The target is a DUF1934 domain-containing protein from Bacillota: MTKDVIIGISGLQFTGESGADSLEMIAPGEYFLRNGRHYVKYEEVIEGFAERNQNLVKISPNKLEVTKKGLTNIHMVFEENKKNLTCYSTPYGNLMIGIEGGPVSIQETDDRIEVRANYSLDINYEHVANCEIRMHIQSKEAQQFSLTEM

The starting design was a minibinder of 67 residues: SEDERQDEILLALIPKALFLVTIMGGKDKKAVRETAEKLKDKLEKRGDKISDRQKKIATILIKLLEQ

Predicted complex (target, then binder):
């Protein structure tokens, strides 16, 4: 993995009338490896605000973490057979977010990491939905060669 | 039933809104606007069938989507 990467994040949710929706985000990020764990830092611009949210993705065996710090704050943990409760702190109030994960699937090559996790979502201690998060991280240099070969 | 269908649509909008404002940071402006409009519509048209807890959650999410 190179230091400069592209991170793509997507989610799949059940919908009734519209069918299943997917949401996708792609951003440049900075990768580093520490103590056998993968880290990706990326920033977000919140429209109408000068401040940016600072985001950190941490990928460990069987665990995915997404931490957001800034105008809003949350620490989401996706981990098999554990219910992780976190406070989503916002200017408009706080929401207690519960995430109970299934197995975290991680596929790695020299220049690509793919992560998938299914999870049960609670908001304010009440079950809301079953969801899926998917994430892919690609080296920028290898991505140039890989994209032309695909 | 139609009521069950409308309840399922609401139940899908809340996790979609949360994913948009937490992980995705509102980058998909079309999805953000559409989700906010749909949530507001559900609160206006079916508010008496929605619990106070769900109304509070949806209200916070709408404000986050519209910021």

The site lay mostly on the target's strands. Binder helix 1 set Leu18, Phe19 and Ile23 against a largely hydrophobic surface that included target Ile9, Leu23, Met76, Tyr88 and Ile123, while helix 3 met target Tyr92, Leu95 and Asn124. Binder Lys16, Lys29 and Arg53 formed salt bridges with target Asp21, Glu47 and Glu126, respectively.

All structures and effects on binding were computed, and none was tested experimentally. Each variant was made from the template, the best design up to that point.

With L20F+K38L in place, the target was predicted to be engaged about as well as by the starting design. In binder helix 1, Phe20 lay against target Leu23 just as leucine had, so the larger ring found no additional partner. Position 38, in helix 2, made no lasting contact as either lysine or leucine. Neither mutation was kept.

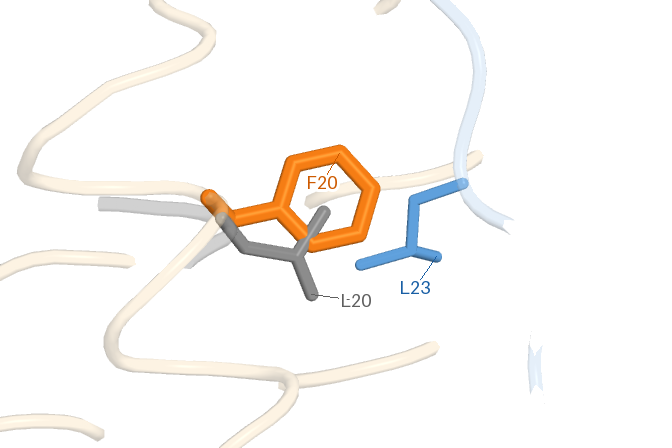
L20F beside target Leu23, with the old side chain in gray, the new one in orange and the target in blue. Dashes in these pictures mark polar contacts in a single prediction; the description keeps to bonds found in a majority of the models.

K29N was likely a wash for predicted affinity. Lys29, in binder helix 2, had paired with target Glu47, whereas the shorter, neutral asparagine had no steady partner. The salt bridge apparently contributed little, as is common where water competes for the charges. The template kept its lysine.

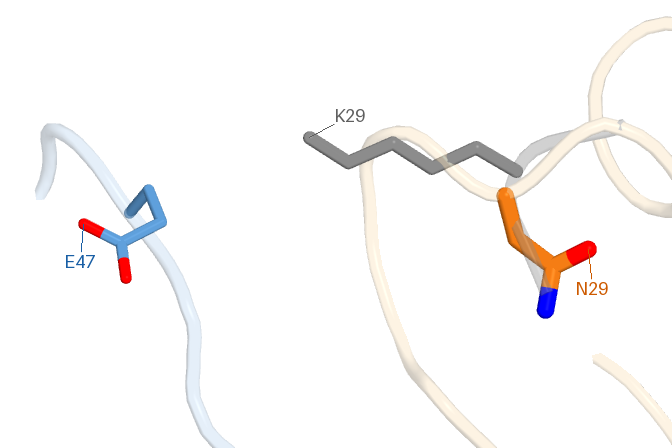
K29N shown with target Glu47.

In the model, I23F left affinity about unchanged. Ile23, late in binder helix 1, had touched target Ile9 and Met76, and phenylalanine also reached Val66 and Ile133. However, binder Phe19 lost target Ile133, and the contacts around target Tyr88 were reshuffled. The ring seemed to redistribute packing without a net gain, and it was not adopted.

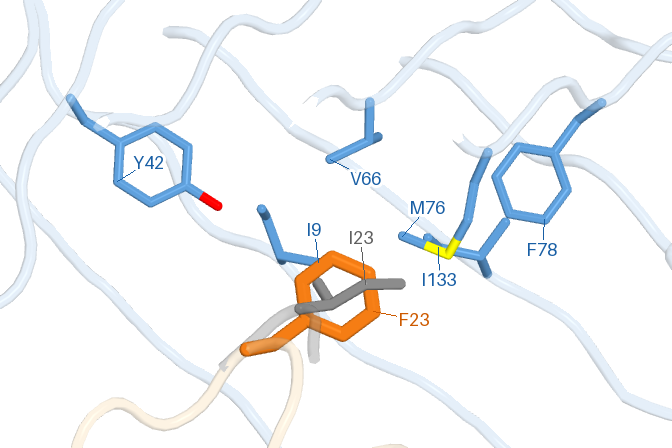
I23F among target Ile9, Tyr42, Val66, Met76, Phe78 and Ile133.

The L18I mutation roughly matched the template in computed binding. From binder helix 1, Leu18 had contacted target Tyr88, Ile97, Leu121 and Ile123. Isoleucine, which branches closer to the backbone, retained only Ile123. The contacts did not explain why this loss cost so little. Leucine stayed.

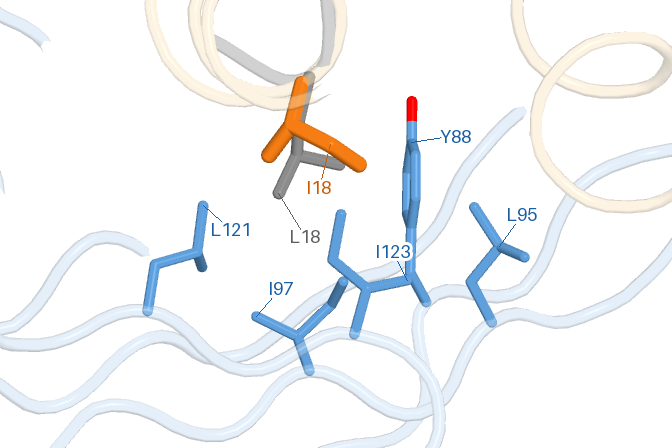
L18I with target Tyr88, Leu95, Ile97, Leu121 and Ile123.

L11K yielded a binder expected to grip the target more firmly than the template did. Leu11, in helix 1, had only grazed target Val128, and lysine likewise just brushed Val128 and Ala129. Farther along, binder Ile23 gained a backbone hydrogen bond to target Lys68. A charged side chain may have suited this edge position better than a little-used hydrophobic one, although its own contacts offered no clear cause. This variant became the template.

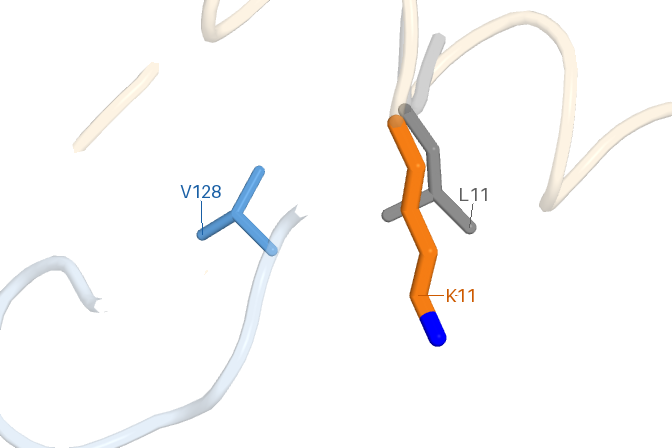
L11K next to target Val128.

The predicted affinity of the A12N variant came out about even with the new template. Ala12, in binder helix 1, had scarcely reached target Thr15, and the longer asparagine rested against it. That closer fit brought no hydrogen bond for the amide, which may be why it made no difference. The template was unchanged.

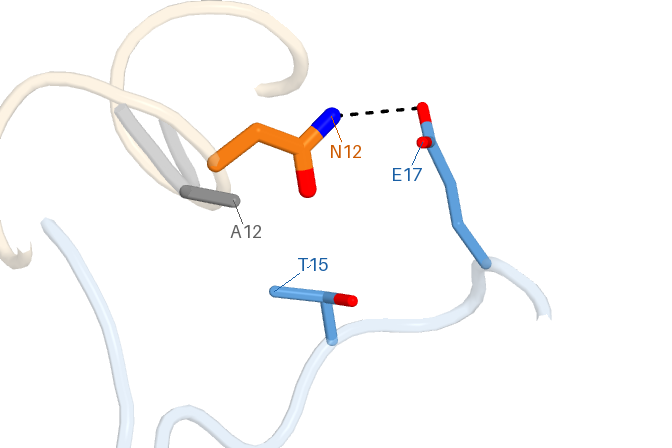
A12N near target Thr15 and Glu17.

With A12N+I14F in place, the modeled binder engaged the target about as well as the template. Binder Asn12 now skimmed target Phe14, in place of alanine's faint contact with Thr15. Also in helix 1, the binder's new Phe14 leaned on target Val128, as isoleucine had. Neither side chain added much to the interface, and the pair was set aside.

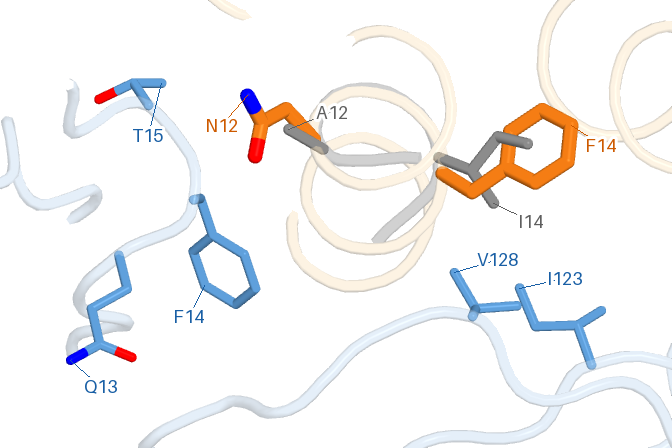
A12N+I14F with target Gln13, Phe14, Thr15, Ile123 and Val128.

L18R was likely a severe setback for predicted binding. Binder Leu18 had nestled against target Tyr88, Ile97 and Leu121, but the arginine variant could not be placed reliably on the target, leaving no new contacts to read. Since isoleucine had been tolerated here, the probable problem was burying a long, charged side chain among nonpolar ones. The mutation was dropped.

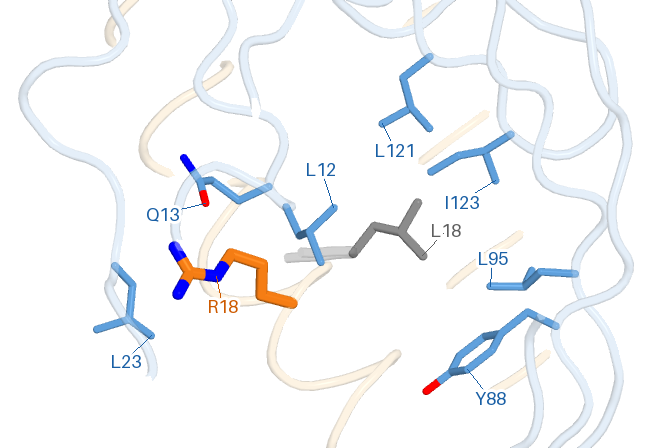
L18R with target residues including Leu23, Tyr88, Leu95, Leu121 and Ile123.

M24F+A31M+I60W lowered computed affinity sharply. Binder Phe24 kept methionine's contacts with target Leu23, Glu24 and Met25, and Met31, in helix 2, settled onto Leu23, which alanine had hardly reached. In helix 3, Trp60 kept isoleucine's partners, target Tyr92, Gly93 and Leu95. Nearby, though, binder Leu61 lost target Leu95 and binder Leu64 lost target Tyr88. The bulky indole may have propped helix 3 away from the surface, but no mutation was tested alone, and all were discarded.

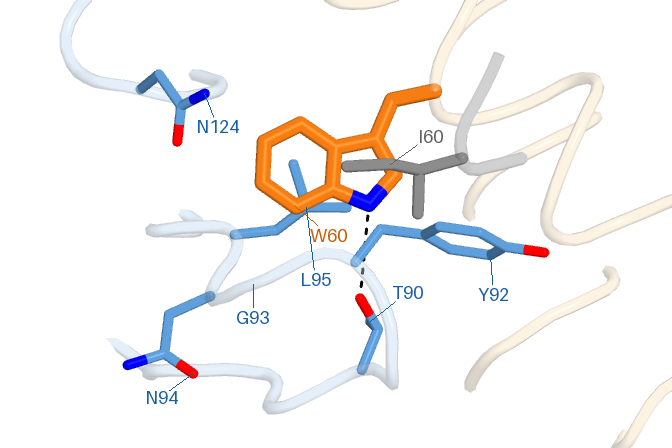
I60W with target Thr90, Tyr92, Gly93, Asn94, Leu95 and Asn124.

The G25Y mutation fell far short of the template in predicted binding. Gly25 sat in the loop after binder helix 1, in glancing contact with target Glu44 and Lys68. With tyrosine, no trustworthy arrangement of the complex emerged. Glycine fits tight spaces and allows backbone angles that other residues resist, so crowding or a strained turn could have been responsible. Glycine was retained.

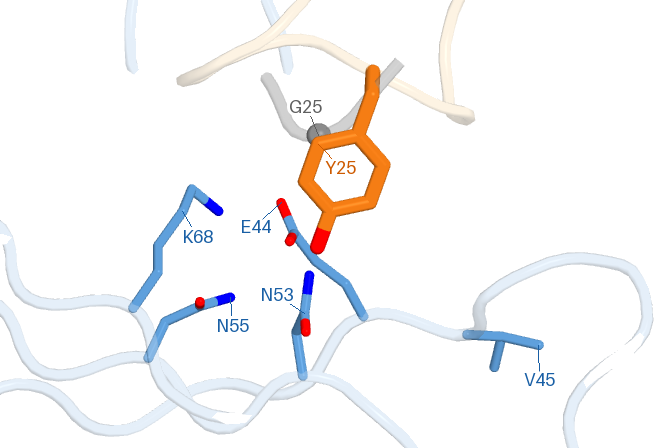
G25Y, with the variant laid onto the template's pose, near target Glu44, Val45, Asn53, Asn55 and Lys68.

A12I+I57V+I60R gave a binder predicted to hold the target less firmly than the template did. In helix 3, Ile57 had covered target Leu95, Ile123 and Asn124, and Ile60 had covered Tyr92, Gly93 and Leu95. The variant docked differently: its Val57 met target Phe49 and Tyr92, and its Arg60 hydrogen-bonded to the backbone of target Gly48. Position 12 made only faint contacts before and after. Shrinking one helix 3 side chain and charging another plausibly undermined the original packing, though the effects could not be separated. The template stood.

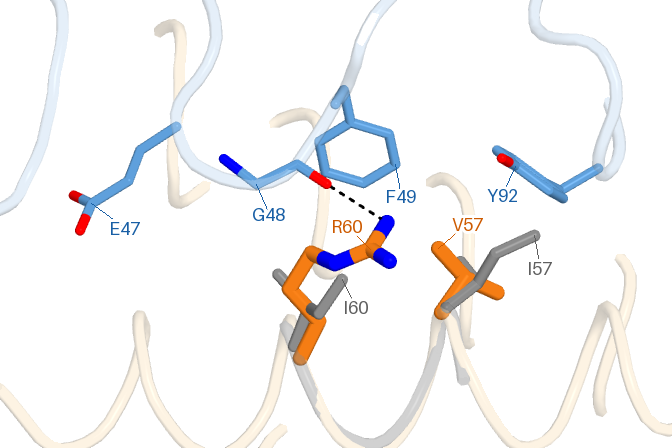
I60R and I57V, with the old binder laid onto the new pose, beside target Glu47, Gly48, Phe49 and Tyr92.

The computed affinity of the I23W variant came out behind the template. Tryptophan kept isoleucine's contacts with target Ile9, Val66 and Met76 and added Ile133, but the backbone hydrogen bond to target Lys68 disappeared. Binder Phe19 also lost target Ile133, and binder Thr22 lost its packing against target Ile74 and Tyr88. The pocket had accepted phenylalanine, so tryptophan was probably too large to fit without displacing its neighbors. Isoleucine remained.

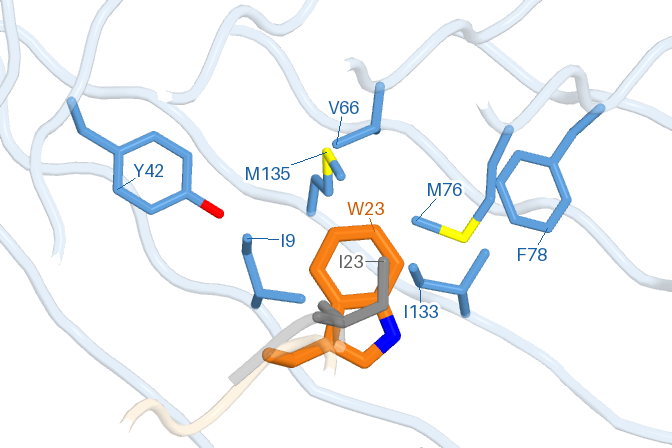
I23W among target residues including Ile9, Val66, Met76, Phe78 and Ile133.

With P15A+G26K+I50M in place, the target was predicted to be engaged better than by the template. Pro15, within binder helix 1, had rested on target Val128 and Ala129, while alanine only brushed these, Gln13 and Leu121. Loop positions 26 and 50 had no stable target contact in either form. Elsewhere, binder Lys11, Thr22 and Lys27 gained packing against target Val128, Met76 and Met25, respectively. Proline interrupts helical hydrogen bonding, so alanine may have let the helix seat better, although the loop mutations could also have contributed. All three were carried into the new template.

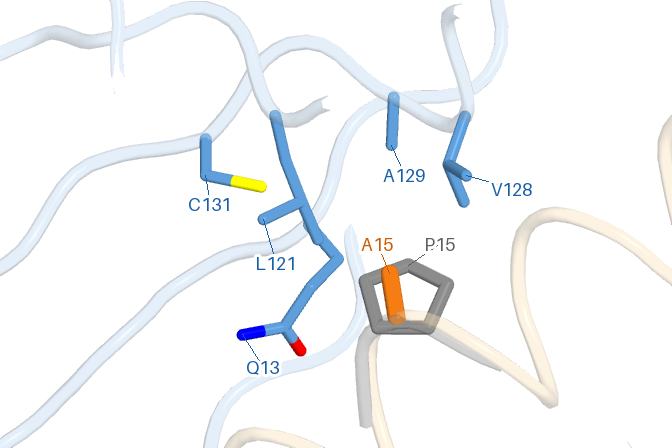
P15A with target Gln13, Leu121, Val128, Ala129 and Cys131.

M24Y was likely neutral for modeled affinity. At the end of binder helix 1, tyrosine lay along target Leu23, Glu24 and Met25, as methionine had, and added a hydrogen bond to the Glu24 backbone. That bond may merely have replaced one with water. The mutation was not kept.

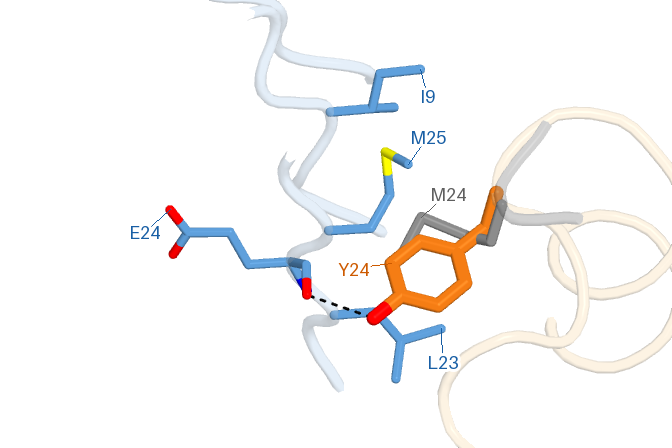
M24Y alongside target Ile9, Leu23, Glu24 and Met25.

I23K+I57Q cut predicted affinity steeply. Binder Ile23 had packed among target Val66, Met76, Phe78 and Ile133. Lysine abandoned this pocket for target Glu44, the backbone hydrogen bond to Lys68 was lost, and the binder shifted. In helix 3, Gln57 still touched target Ile123 and Asn124 and added Leu95. The vacated hydrophobic pocket therefore looked the likelier cause, though neither mutation was isolated. Both were rejected.

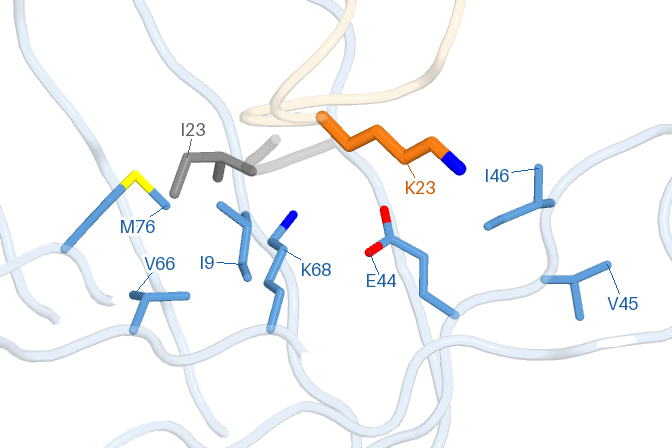
I23K with target residues including Ile9, Glu44, Val66, Lys68 and Met76.

The set I23W+R53W+I57H underperformed the template in computed binding. Binder Trp23 stayed near target Met76, Phe78 and Ile133 and hydrogen-bonded to Tyr119, but the binder adopted a different pose. Replacing binder Arg53 removed its salt bridge to target Glu126. Positions 53 and 57 both left the region of target Asn124, with Trp53 moving to Pro91 and Tyr92, and His57 to Phe49 and Tyr92. I23W had already been unfavorable alone, so the share owed to the helix 3 mutations was unclear. The template was retained.

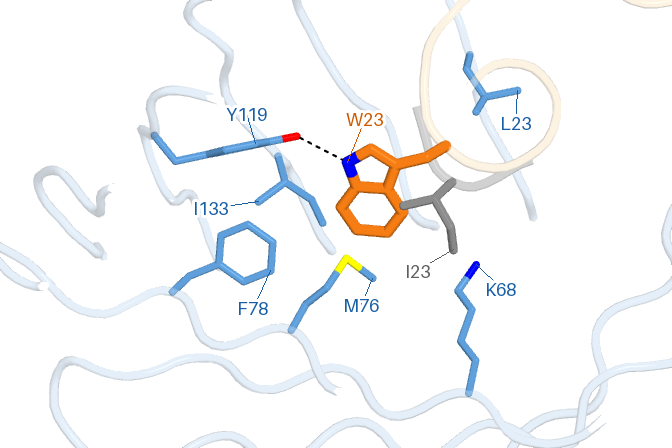
I23W, with the old binder laid onto the new pose, among target Leu23, Lys68, Met76, Phe78, Tyr119 and Ile133.

A12N+I14F, now made on the template carrying Ala15, yielded a binder expected to grip the target more firmly. Where binder Ala12 had touched target Thr15, Asn12 lay against target Phe14 and hydrogen-bonded to Ser18. The binder's own Phe14 only grazed target Ile123 and Val128, whereas isoleucine had rested on Val128. The new hydrogen bond was a plausible source of the gain, but the mutations were not separated on this template. Because the same pair had been neutral earlier, its benefit appeared to depend on P15A+G26K+I50M, perhaps through the loss of the neighboring proline. Both mutations were kept.

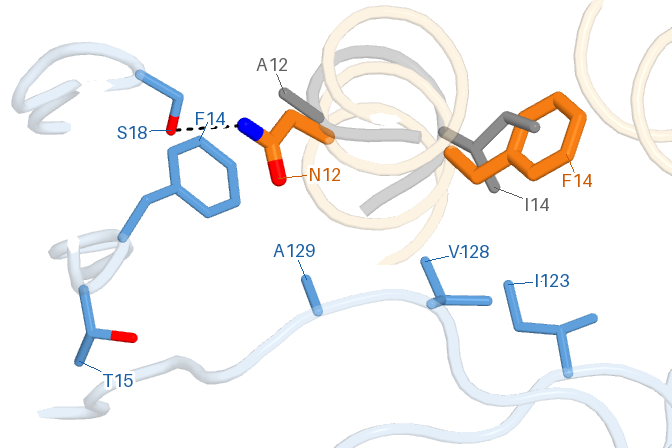
A12N+I14F with target Phe14, Thr15, Ser18, Ile123, Val128 and Ala129.

This last variant, L11K+A12N+I14F+P15A+G26K+I50M relative to the start, was the best overall. Its interface was modeled with confidence, and its predicted binding was far better than that of the starting design.

Its sequence was: SEDERQDEILKNLFAKALFLVTIMGKKDKKAVRETAEKLKDKLEKRGDKMSDRQKKIATILIKLLEQ

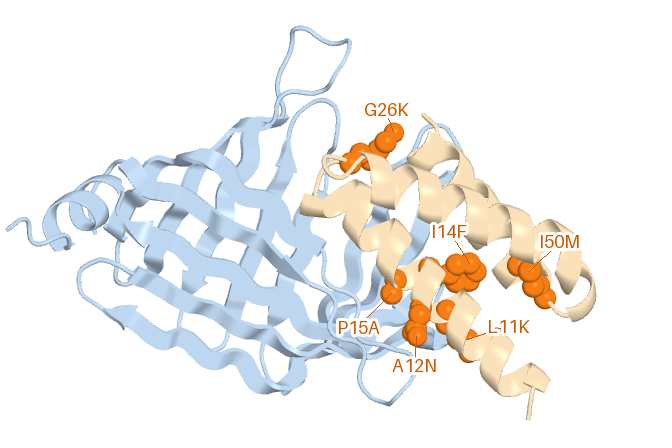
The whole final complex, with the target in pale blue, the binder in pale orange and the side chains that differ from the start as orange spheres.

Against this target, the predictions favored a binder whose helix 1 laid hydrophobic side chains on the strands through Leu18, Phe19, Leu20, Ile23 and Met24, with backbone hydrogen bonds from Thr22 and Ile23 to target Lys68. Position 18 accepted leucine or isoleucine, position 23 accepted isoleucine or phenylalanine, and aromatic rings at 20 and 24 brought no evident benefit. Helix 3 completed the interface with aliphatic Ile57, Ile60, Leu61 and Leu64 around target Tyr92, Leu95 and Ile123. At the edge, the predictions preferred lysine at binder position 11, and favored Asn12 with Phe14 once Ala15, Lys26 and Met50 were present, while the salt bridge from Lys29 appeared dispensable. They disfavored arginine at 18, tryptophan at 23 and tyrosine in place of Gly25, along with combinations that put lysine at 23 or replaced the isoleucines at 57 or 60.